Biochemist: The target is a LytTR family DNA-binding domain-containing protein from Cytophagales: MNGQVIRAIAIDDEPMALRVIESHAHKMKQLDLIMTTTDAVEGLVFAQNHDIDLIFLDIQMPDLTGIQFLKQLAGQSKVVLTTAYTQYALEGYDYDVIDYLLKPISFDRFLRSVQKMQRLFITNEAAGASNIALENPTKTDFGVIFIKTEHKLVKVDHQDLLYLQGGKDYTTVVTRSEKLLTLTTLAKFEESLPEAYFMRVHKSYLVALTKIQFIERQRIFIDHAVIPIGDSYKEHVFKKIGG

The starting nanobody, numbered sequentially along its chain: QVQLVESGGGLVQAGGSLRLSCAASGRTSSINVMGWFRQAPGKEREIVGAINLIGGNTYYADSVRGRVTISRDYAQNTVYLQMNSLKPEDTAVYYCAAGRGYLGIIDVDPAEYAYWGQGTQVTVSS

Structure prediction before any mutation:
């Protein structure tokens, strides 16, 4: 008799990313997160020697190890890739990837990934409707911000933010789909948004680092916008993003 | 550290095509951006294009836009530069470059690239 609990591990070389996954998994009874590790080899060996249904795997683990990891697991476990970018293409490889999650991972996206696996995991056609007294999922975690506009509160996933522009009276929040005006200051957003993925680059600009297309002559190109780097911000910005 | 080896240079007639490749080896986990630069005699080294190895987006300089394509084989740590409709003005030594780049962010400034190949000559005859 197969249990209904999905046995999972998470592999990410950044401890903060693992803590996010742990926090989300703790809220879910259908998922048993058995192990987290920053060591890809340890994770591979564990998955090969245990009955693991699902692996959350950081695609940003550079070099061939990440792709070779997927090849070694072909047919053994399903994989959810996690990434700091909205699009990632893997050339020439066949693997059991069922979903992609953008960091910082929102609970809503995490939940939907687990539900995809749950549907794949269950092979019996159960009769009767399930009586679900669903509790609202916790939505305060790392992937969401609420923007108070003139007369409504707008929920925005961090992954949909492009940049924020401060003005005299309002901050403009530029998202993938719309621009929102809010009285919340740029400084308050800087405090609440994760500094690994958002950076103040000018007195009037806070940018999503994963949305930068390129930098040229100390200007940041995001979507159709050209964002200046302020003189007093240049040392900090290039210390963090220079390579 | 990281070694970059270019190949595919040579002599080609104007209007022709050429594909350069750059294989990265060593501590490649420290590389998040790779690109192509060129230097013609008596001129400054300039970017041709670059690719974010994490997110996959590309950048191309205006002088080559529409005529070049950067692609990669992620499994082999190899980046390619496909050059089409070549002009005599494209004659230069072409260098592969790589850098750490936070989140793979592309900067067009060559000073932001820590690793360089030896270069391969491309000559476009009229």

Structural biologist: All structures and binding effects here are predictions, not experimental measurements.

Biochemist: What do I54L in CDR2 and D107T in CDR3 do?

Structural biologist: The pair is predicted to be beneficial, making this the current lead. Ile54 rested against the target's Gln60 and Tyr85; in a shifted pose, Leu54 only grazes Ala84. Thr107 keeps aspartate's contact with target Ile215, while binder Glu112 loses its hydrogen bond to Gly243's backbone. Removing a charge beside hydrophobic Ile215 may help, but neither replacement is tested alone.

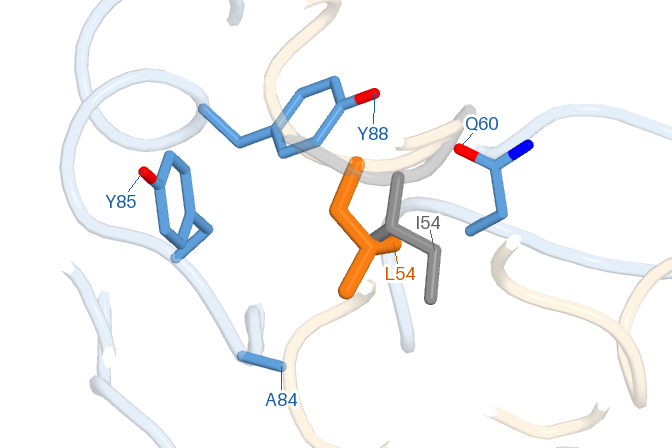
I54L, with the old side chain gray, the new one orange, and target Gln60, Ala84, Tyr85 and Tyr88 blue. The close-ups each come from a single predicted structure, whose polar contacts are dashed; the discussion ignores those that don't recur across predictions.

Biochemist: And I31T in CDR1 with L54I?

Structural biologist: That candidate is predicted to bind far more weakly, with no reliable pose. Ile31 had no stable target contact and Leu54 hardly any, so the contacts leave this unexplained.

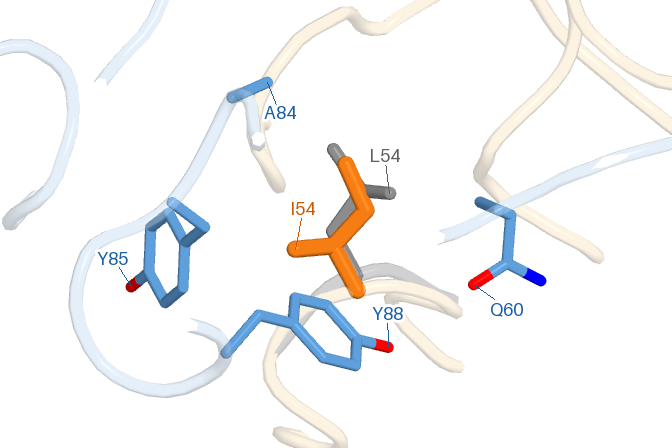
L54I overlaid on the lead's pose, near target Gln60, Ala84 and Tyr85.

Biochemist: What about Y59I in CDR2 and I106Y in CDR3?

Structural biologist: Expect a much weaker binder. Tyr59 and Ile106 both lie against the target's Phe214, and Ile106 pairs backbone to backbone with strand residue Ile215. Swapping the aromatic and branched side chains may spoil that fit, though the new arrangement is too uncertain to tell.

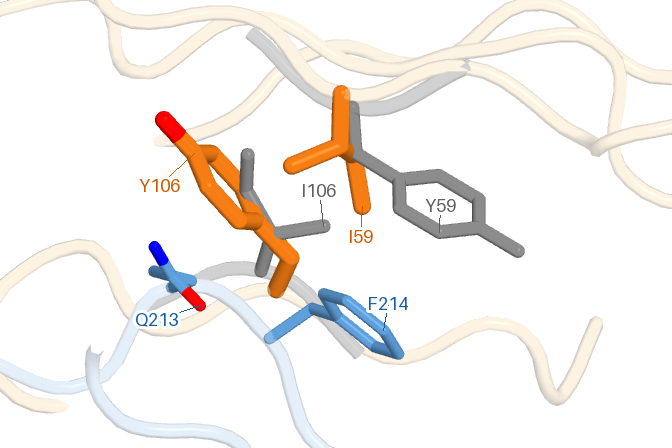
I106Y and Y59I overlaid on the lead's pose, beside target Gln213 and Phe214.

Biochemist: How about I31T and M34S in CDR1, plus N52S in CDR2?

Structural biologist: They are computed to be strongly unfavorable. None of these positions touches the target consistently, before or after. The binder moves, however: its Tyr59 gains packing and a hydrogen bond with target Glu216, while its Val108 loses backbone pairing with Ile215. Losing that pairing may be the greater cost.

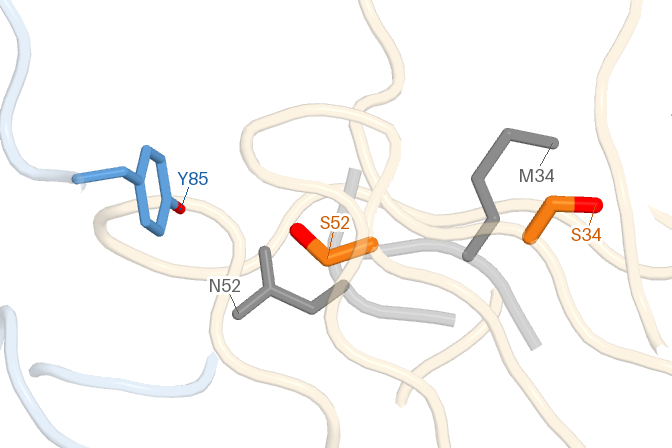
N52S and M34S, shown with target Tyr85.

Biochemist: Suppose CDR3 takes G101L, I105M and I106V.

Structural biologist: That is predicted to be highly deleterious, and no dependable pose emerges. Gly101 only brushed target Ile241, but Ile105 nestled among Leu209, Ile212, Ile215 and Ile241. Flexible methionine may fit that hydrophobic patch poorly, and shorter valine may cover less of Phe214.

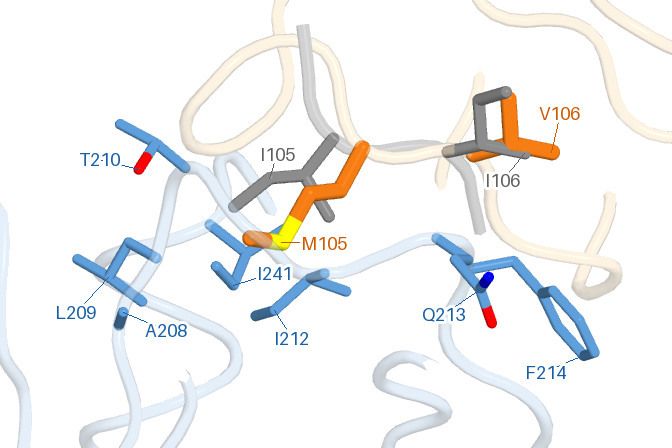
I105M and I106V overlaid on the lead's pose, by target Leu209, Ile212, Phe214 and Ile241.

Biochemist: What happens with S29G in CDR1 and L103M in CDR3?

Structural biologist: The nanobody is predicted to bind much more weakly. Its pose changes, and Ser29's faint contact with target Asp13 disappears. Met103 keeps leucine's partners, Tyr197 and Leu209, and adds Thr210, so touching more residues need not mean a better fit.

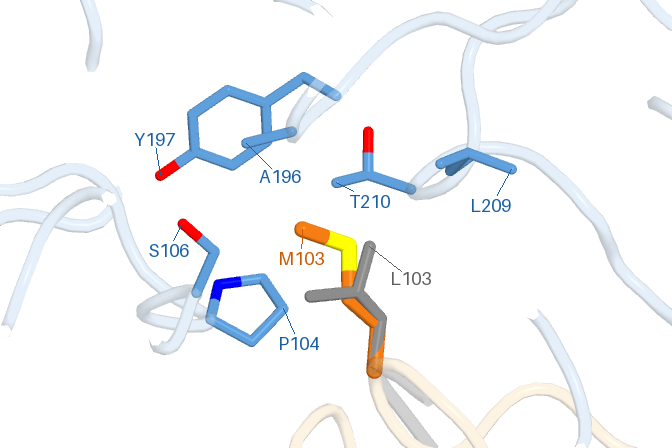
L103M with the old binder overlaid on the new pose, near target Tyr197, Leu209 and Thr210.

Biochemist: And S29Q, L103G and I106M together?

Structural biologist: This candidate is expected to be a far weaker binder, with no trustworthy placement. Ser29 contributed little contact, but glycine removes the side chain lying on target Tyr197 and Leu209, and methionine reshapes the one on Phe214. Either could undermine CDR3's hold.

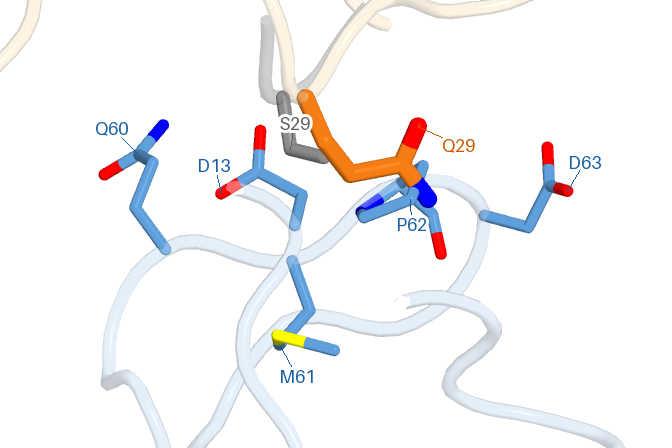
S29Q overlaid on the lead's pose, near target Asp13, Pro62 and Asp63.

Biochemist: What does Y59I do alongside Y102R in CDR3?

Structural biologist: The combination is computed to be very unfavorable, leaving the pose unresolved. Tyr102 sat against the target's Ala196, Leu209, Lys240 and Ile241, hydrogen-bonding to the backbones of Ala196 and Ile241. Arginine probably suits this largely nonpolar site beside a lysine poorly, and Phe214 also loses its aromatic partner.

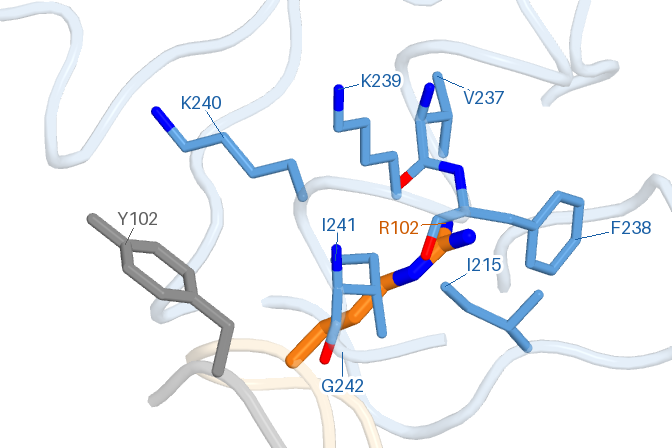
Y102R overlaid on the lead's pose, near target Lys240, Ile241 and Gly242.

Biochemist: And Y102K with G55H in CDR2?

Structural biologist: Binding is predicted to be far weaker, without a credible pose. Gly55 had no lasting contact. Lysine, like arginine, trades tyrosine's ring for a positive charge, suggesting the same mismatch, although His55 could contribute.

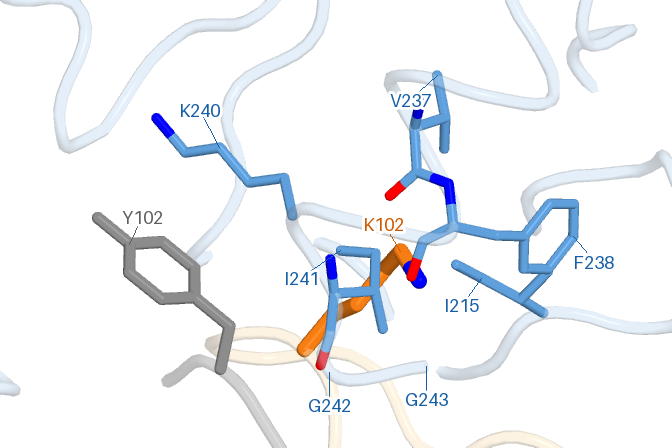
Y102K overlaid on the lead's pose, near target Lys240, Ile241 and Gly242.

Biochemist: How do Y59L and G101R fare?

Structural biologist: They are predicted to be markedly deleterious. Leu59 still meets target Phe214, and Arg101 hydrogen-bonds to the backbone of Ile241, which glycine scarcely reached. But the binder shifts, and the new bond may not repay a lost ring or a crowded loop.

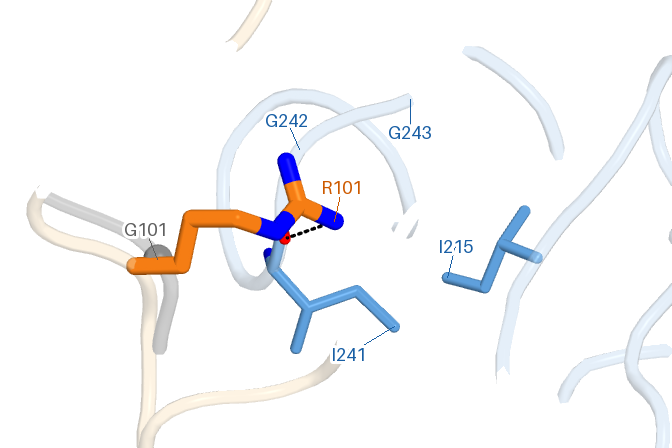
G101R beside target Ile215, Ile241 and Gly242.

Biochemist: What about G55D with E112D in CDR3?

Structural biologist: A much weaker binder is expected, and its position is uncertain. Glu112 only skimmed target Phe238, Gly242 and Gly243, so the contacts explain little. Both replacements of Gly55 accompany losses, perhaps because the loop needs glycine's backbone freedom.

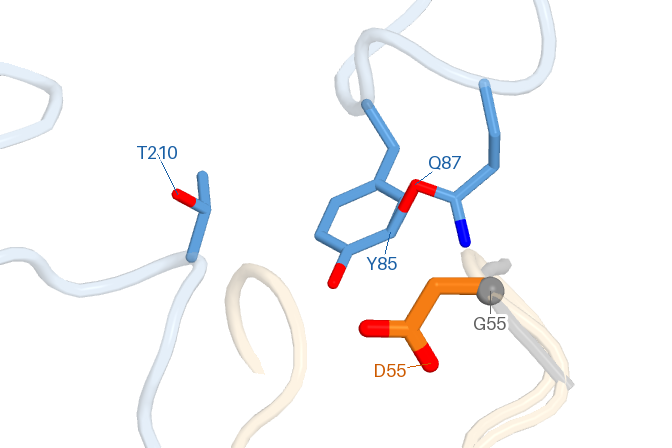
G55D overlaid on the lead's pose, near target Tyr85, Gln87 and Thr210.

Biochemist: And I31T with N32R in CDR1?

Structural biologist: This candidate is predicted to bind more tightly and becomes the current lead. Asn32 barely reached target Glu14; with the pose adjusted, the longer, positive Arg32 forms a salt bridge with Asp13. Thr31 makes no stable contact, so charge pairing is the plausible, though not isolated, explanation.

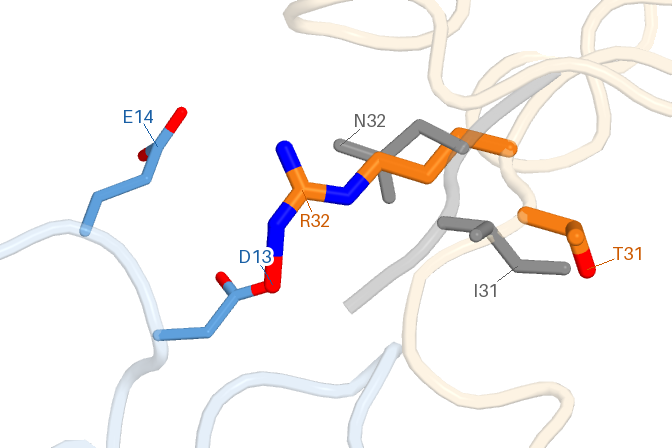
N32R and I31T, shown with target Asp13 and Glu14.

Biochemist: What follows from L103G and V108A in CDR3?

Structural biologist: They are computed to be strongly unfavorable, with no convincing pose. Leu103 hydrogen-bonded through its backbone to target Tyr85 and covered Tyr197 and Leu209. Val108 paired with Ile215's backbone and leaned on Glu216. Trimming both probably removes packing and loosens the loop.

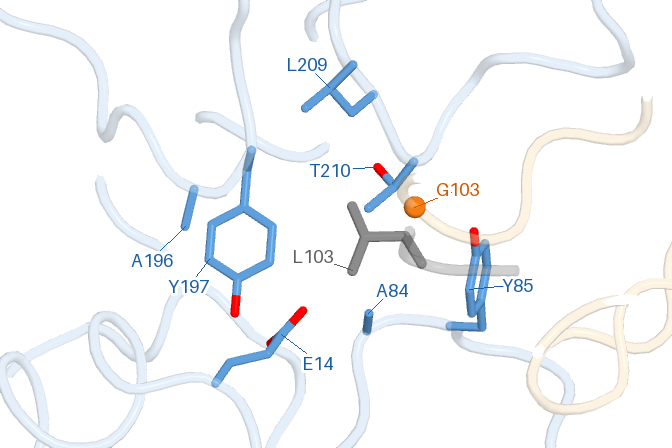
L103G overlaid on the lead's pose, near target Tyr85, Tyr197 and Leu209.

Biochemist: And M34S, L54I and E112P?

Structural biologist: The trio is predicted to be beneficial and is carried forward. Position 34 still makes no stable contact. Ile54 lies against target Gln60 and Tyr85, as Leu54 does in the current lead. Glu112 brushed Phe238 and Gly242; proline brushes only Gly242. Proline might stiffen CDR3, but the contacts do not explain the gain.

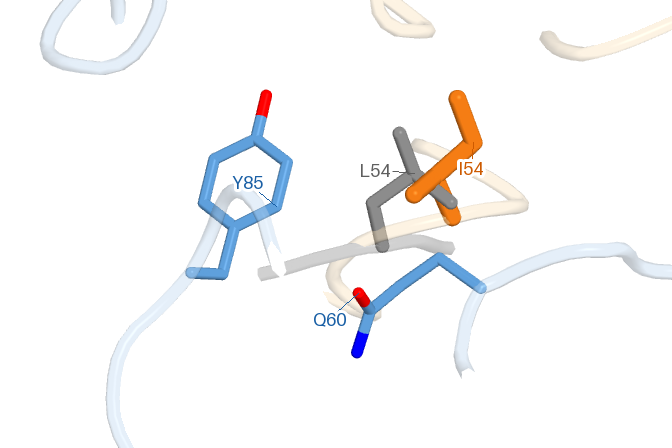
L54I beside target Gln60 and Tyr85.

Biochemist: Which design is best overall?

Structural biologist: That last candidate, predicted to bind far more tightly than the start, with a confidently modelled interface. It carries I31T, N32R, M34S, D107T and E112P, with Ile54 restored: QVQLVESGGGLVQAGGSLRLSCAASGRTSSTRVSGWFRQAPGKEREIVGAINLIGGNTYYADSVRGRVTISRDYAQNTVYLQMNSLKPEDTAVYYCAAGRGYLGIITVDPAPYAYWGQGTQVTVSS

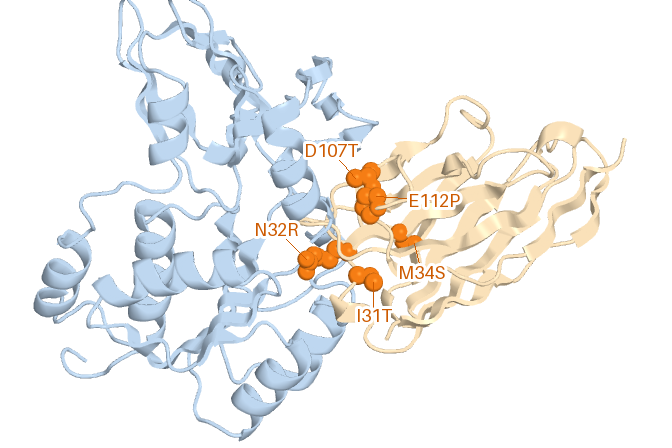
The final complex, with the target pale blue, the binder pale orange and side chains differing from the start as orange spheres.

Biochemist: What does this target want from a binder?

Structural biologist: The predictions favor a hydrophobic CDR3: aromatic Tyr102 against target Ala196, Leu209, Lys240 and Ile241, Leu103 on Tyr197 and Leu209, and branched Ile105 in the patch around Ile212. Binder Ile106 and Val108 pair with Ile215's backbone and join Tyr59 around Phe214.

Around that core, they favor positive Arg32 opposite target Asp13, aliphatic position 54 against Gln60 and Tyr85, and hydrogen bonds from binder Asn52 to Tyr85, Asn57 to Gln213's backbone and Asp109 to Arg217's backbone.

They disfavor positive charge at binder position 102, losing Tyr59's ring, replacing Gly55 or Gly101, and shrinking or reshaping CDR3's hydrophobic side chains. These lessons all come from combined replacements, and context matters: I31T, M34S and L54I each appear in both stronger and weaker predicted binders.